# Tuning a nanobody against a clostridial L7Ae-like protein

The target is a 50S ribosomal protein L7ae-like protein from Clostridia, or possibly one domain of it. The binding site spans two helical segments and their neighbouring loops.

Target sequence: MLFYNSLQRRVLMKLEELAKVQITVGTKSLMRRLNADEVQEVFLADDADLYLKQKVTTLCDERNVPVNKVRSMQELGQACGVKVDTAAVGVLK

Starting nanobody (VHH): EVQLLESGGGLVQPGGSLRLSCAASGRTSNLALMAWFRQAPGKERELVSEIFAVGTIRYADSVKGRFTISRDNSKNTLYLQMNSLKPEDTAVYYCNAERRAGGYLRDYWGQGTLVTVSS

Structure prediction before any mutation:
């Protein structure tokens, strides 16, 4: 039994590190900046609207941007230091 | 705008304890991170401990097991309990907060409180 996958795994940001970086605000900004190649990583809440998750995931796959899944919109909002439920956040280059 | 005010510094013997406080006022609703830094004479400012909005806590290796960071959200106050103090802990201790405004972060700093550990 090998940990081969852990050695080849891309390094994703930890959730708490969102407190130290510039991020997108809102879904429109996220989609626009993904299309402009300005996003290095996306955090996506598992309990967000299905249509939104599909749109974000599809665009990230097209742009080779890693997606980091977060359990809930409440947790993602808290990590960013905002008081609202947050469905998706892009970390800006 | 966030204003940070430290207190609790002073002169203490090696092996002693001090508890620092940092009262935050102003627009404190979007604090993503709070932290303690220190600066000894002739040295660069260094991170001592930080607490993230999600509750994650980190310590510099030099203070692990001796210092404890905590936050009281009802009072908007950050604490640093410093035990087993050593002369090398002598420094001005600064409170730091990072507030999220839109997609960007702003740093806020207190004026510092002096801790002197001397026999």

Numbering is sequential along each chain rather than by an antibody scheme. The site covers roughly K14 to V25 and E75 to K83 of the target, mixing charged side chains, small hydrophobic patches and accessible backbone.

At the start, the binder's CDR2 forms salt bridges from E50 to target K20 and from R58 to target E16 and E17, while CDR3 hydrogen-bonds to the target's backbone. Each round makes a change in the parent sequence, meaning the best design so far. All structures and effects here are model predictions, untested by experiment.

## Round 1: V54I

V54I, in CDR2, has a positive predicted effect. Valine rests against target E16, Q78 and A79, and isoleucine keeps those contacts while also reaching L15. The extra carbon probably fills a little spare room between the helices. I54 is carried forward.

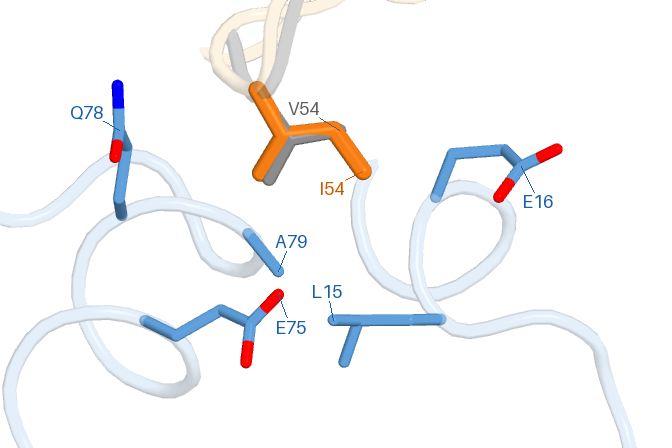
Binder V54I, with the old side chain gray, the new one orange, and target L15, E16, E75, Q78 and A79 blue. In every panel, a dashed line is a polar contact in that particular model; only those that persist from model to model count as bonds in the text.

## Round 2: L105D

With L105D in CDR3, the design is far inferior by the score. Leucine lies against target K20 and V21, whereas the aspartate variant cannot be placed reliably. A nearby lysine might seem to invite an acid, but this spot probably needs nonpolar contact with the lysine's hydrocarbon stem.

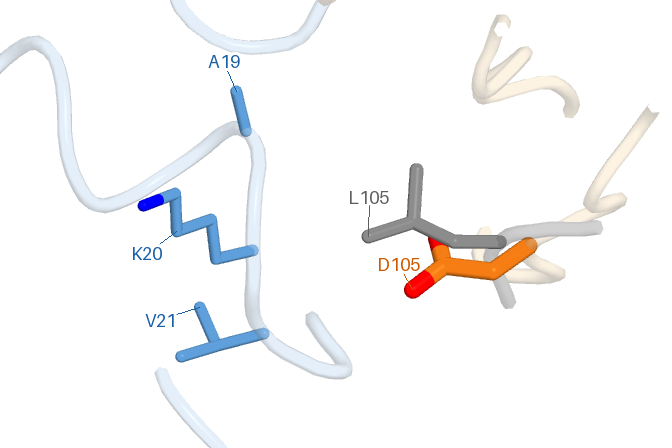
L105D laid onto the parent's pose, beside target A19, K20 and V21.

## Round 3: N30E

The predicted effect of N30E, in CDR1, is negative. Asparagine grazes target G81, V82 and K83, while glutamate grazes only G81, and binder R100 loses its contact with target V82. The new charge finds no salt bridge with target K83.

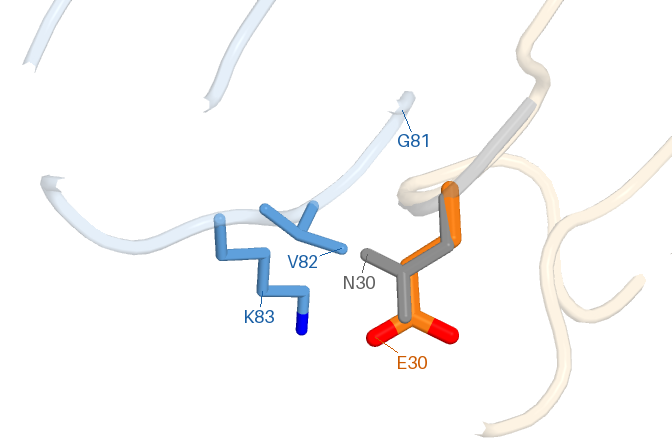
N30E beside target G81, V82 and K83.

## Round 4: N30Q

N30Q also scores as inferior to the parent sequence. Glutamine brushes target G81 and V82 but no longer K83, and binder L33 gains contact with target A19. Since both the charged and the neutral replacement lose, their extra length may be the problem.

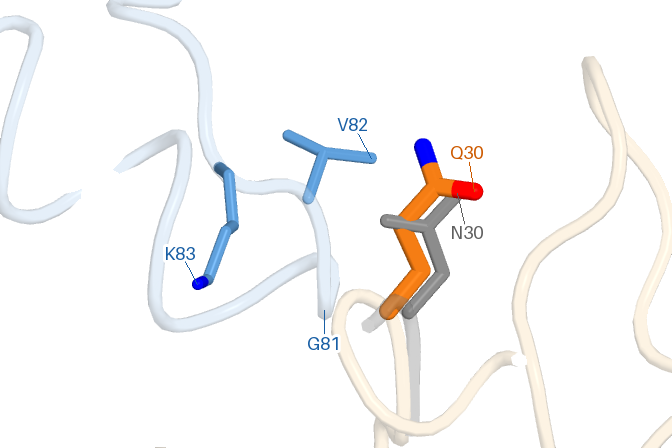
N30Q with target G81, V82 and K83.

## Round 5: L33A

L33A, in CDR1, has a strongly negative predicted effect. Leucine leans on target K20, and with alanine no dependable binding arrangement emerges. Trimming the side chain may remove support for that lysine or for the binder's own loops.

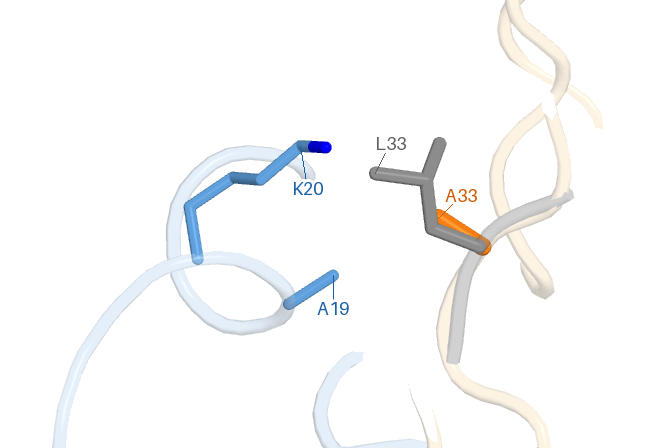
L33A near target A19 and K20.

## Round 6: Y104G

Y104G, in CDR3, is superior by the score and joins the parent sequence. Tyrosine sits against target Q22, which glycine hardly reaches. Meanwhile binder R100 gains contact with target G81, and binder S29 loses target K83. Glycine's flexibility may let CDR3 settle more favorably, outweighing the lost ring.

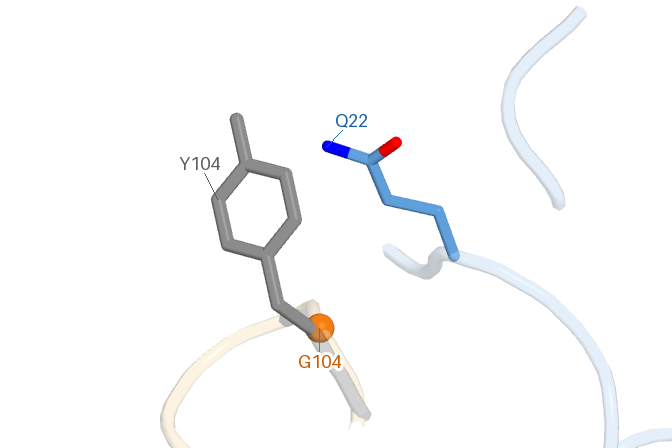
Y104G next to target Q22.

## Round 7: R100W

For R100W, in CDR3, the predicted effect is strongly negative. Arginine hydrogen-bonds to the backbone of target L18, V21 and C80 and nestles against I23, G81 and V82. The tryptophan variant has no trustworthy placement, probably because a rigid ring with a single donor cannot replace arginine's spread of hydrogen bonds.

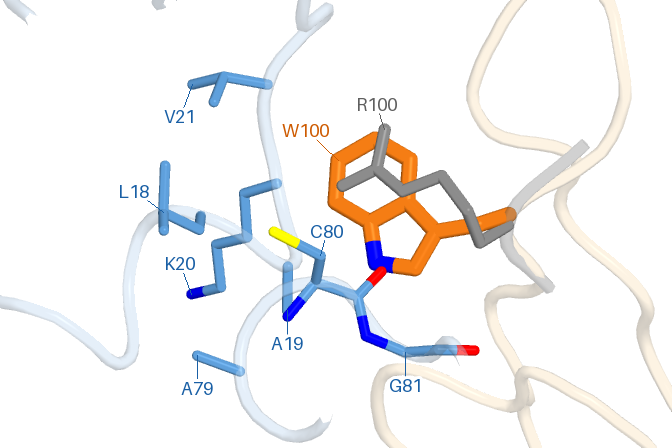
R100W laid onto the parent's pose, among target L18 to V21 and A79 to G81.

## Round 8: G103T

G103T, also in CDR3, comes out inferior by the score. Threonine preserves glycine's backbone hydrogen bond with target I23 and adds contact with I23 and L92, while binder R100 loses target V82. A branched residue may strain the loop enough to cancel the added packing.

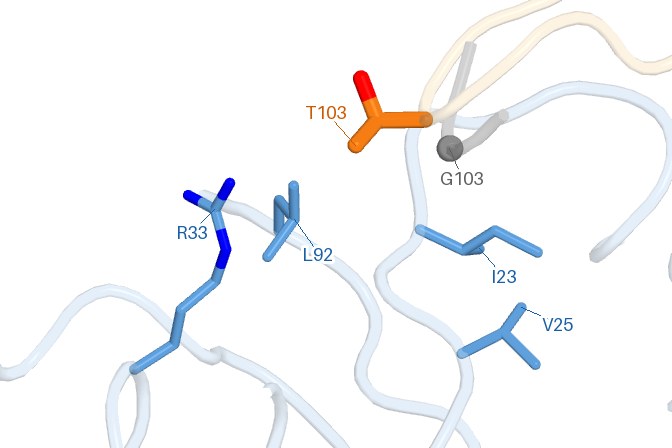
G103T with target I23, V25, R33 and L92.

## Round 9: L33F

By the score, L33F is far inferior to the parent sequence. Phenylalanine touches target K20 just as leucine does, so the contacts do not explain the drop. Together with the alanine result, it suggests that leucine's size and shape matter here.

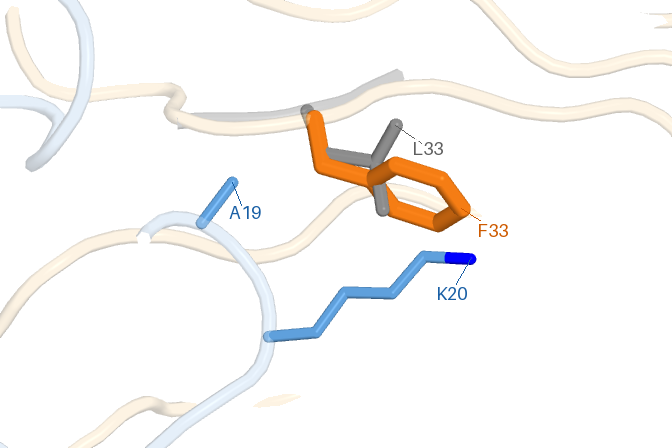
L33F beside target A19 and K20.

## Round 10: I54W

I54W has a large negative predicted effect. Isoleucine fits against target L15, E16, Q78 and A79, but with tryptophan the model cannot settle on a complex. The space that accepts one extra carbon apparently cannot take a double ring.

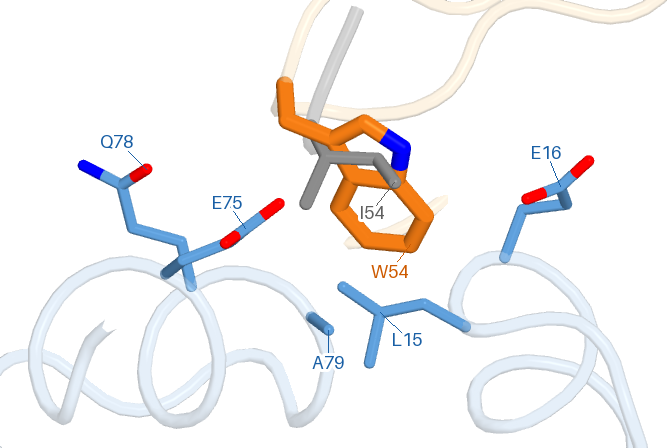
I54W with target L15, E16, E75, Q78 and A79.

## Round 11: F52W

The CDR2 change F52W is far inferior by the score. Phenylalanine covers target E16, A19 and K20, and the variant's binding position is left uncertain. Although both residues are aromatic, the larger ring probably fits poorly against this helix.

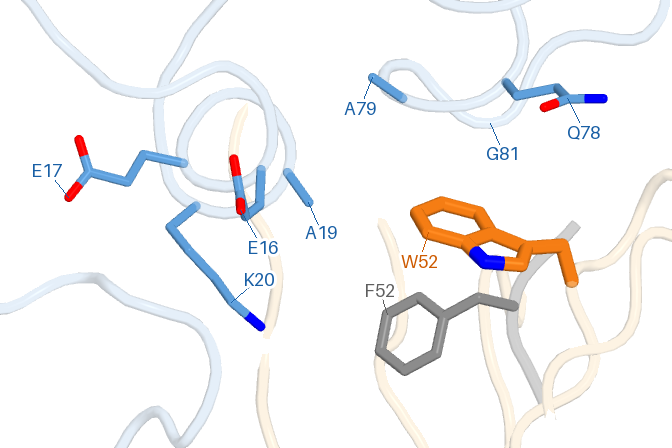
F52W among target residues including E16, A19, K20 and Q78.

## Round 12: L105W

The predicted effect of L105W is sharply negative. In this parent, leucine contacts target K20, while the tryptophan variant yields no credible complex. With aspartate also faring badly, the position seems to want a nonpolar side chain of moderate size.

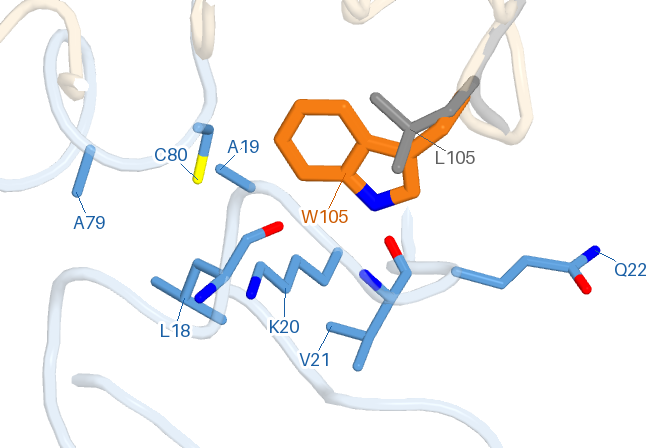
L105W laid onto the parent's pose, near target L18 to Q22, A79 and C80.

## Round 13: E98R

E98R, in CDR3, has a positive predicted effect and is carried forward. Glutamate only skims target A19, and arginine skims A19 and K20. Such light contacts do not explain the gain, especially with a positive charge arriving near a lysine. An effect on the loop's own shape is possible.

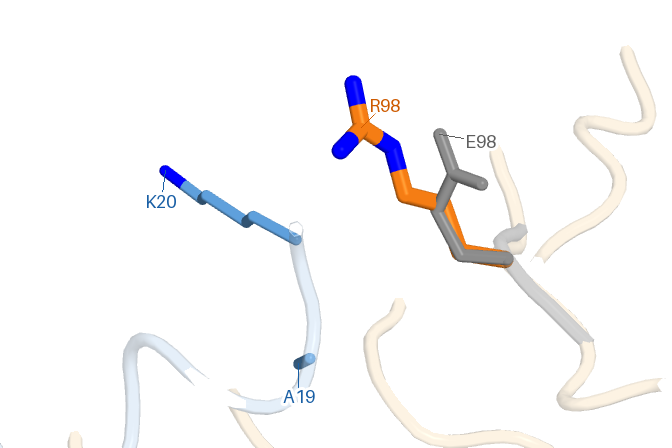
E98R near target A19 and K20.

## Round 14: A32V

A32V, in CDR1, is about level by the score, so the parent sequence keeps alanine. Valine retains target A19 and adds C80. Binder R98 gains a hydrogen bond to the backbone of target A19, and binder R100 trades packing against target V82 for C80. More contacts need not mean a better design.

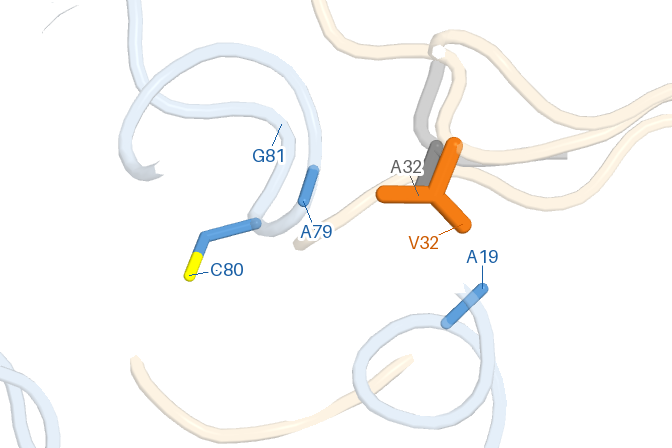
A32V with target A19, A79, C80 and G81.

## Round 15: G103W

G103W proves far inferior by the score. The backbone hydrogen bond to target I23 survives, and the ring adds contact with target I23 and T24. As with threonine, new packing accompanies a worse result, suggesting that the loop depends on glycine's small size or backbone freedom.

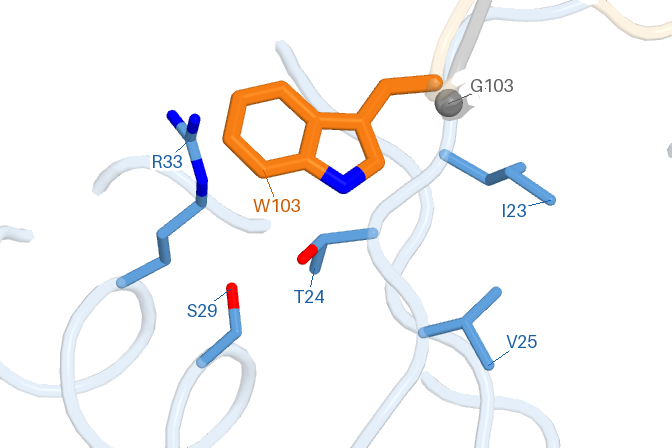
G103W beside target I23, T24, V25, S29 and R33.

## Round 16: T56N

The predicted effect of T56N, in CDR2, is roughly neutral, and threonine stays. Threonine rests against target E16, whereas asparagine hydrogen-bonds to it. The new bond may gain little because both partners must give up bonds to water.

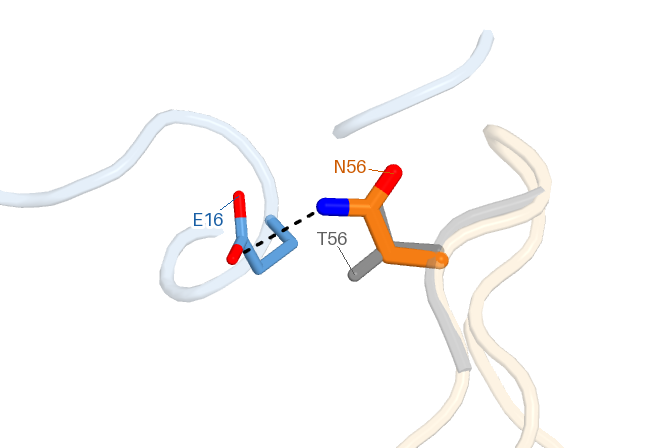
T56N next to target E16.

## Round 17: L31M

L31M, in CDR1, leaves the score essentially unchanged and is not kept. Both leucine and methionine make only glancing contact with target G81, as expected of a similar replacement at the edge of the interface.

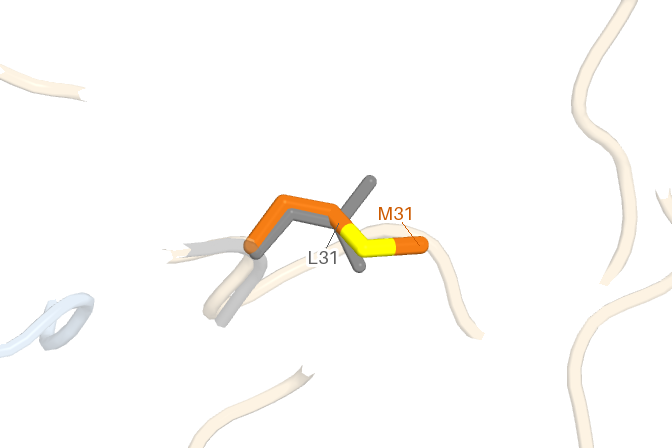
L31M, with no target residue close enough to draw.

## The resulting design

The best design carries V54I, Y104G and E98R. It is far superior to the start by the score, and its interface is predicted with confidence.

Final sequence: EVQLLESGGGLVQPGGSLRLSCAASGRTSNLALMAWFRQAPGKERELVSEIFAIGTIRYADSVKGRFTISRDNSKNTLYLQMNSLKPEDTAVYYCNARRRAGGGLRDYWGQGTLVTVSS

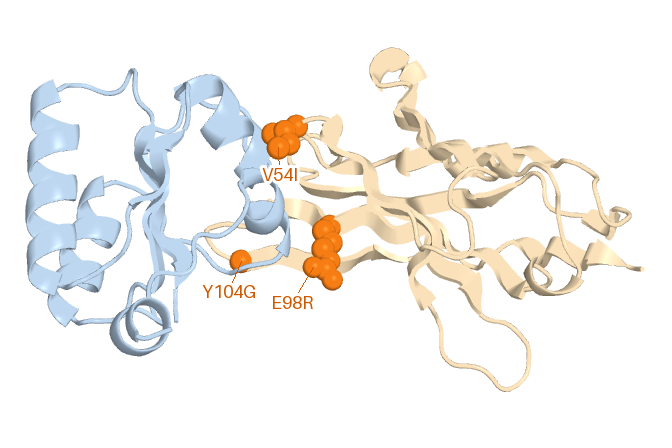
The final complex, with the target pale blue, the binder pale orange, and the side chains that differ from the start as orange spheres.

## What this target wants from a binder

The predictions favor an arginine at binder position 100 to hydrogen-bond with the backbone of target L18, V21 and C80, and a glycine at 103 to pair with the backbone of target I23. Elsewhere in CDR3, they prefer glycine to tyrosine at 104 and arginine to glutamate at 98, for less certain reasons.

Against the helices, they favor closely sized hydrophobic side chains: binder F52 over target E16, A19 and K20, binder I54 reaching target L15 and A79, and binder L105 along target K20 and V21. Binder L33 is also worth keeping, although it is not among the final model's main contacts. The salt bridges from binder E50 and R58 are still present at the end, but no round probes them.

Binder positions 31, 32 and 56 tolerate the modest changes tried. The predictions argue against tryptophan at 52, 54, 100, 103 or 105, aspartate at 105, threonine at 103, alanine or phenylalanine at 33, and lengthening N30 to glutamate or glutamine.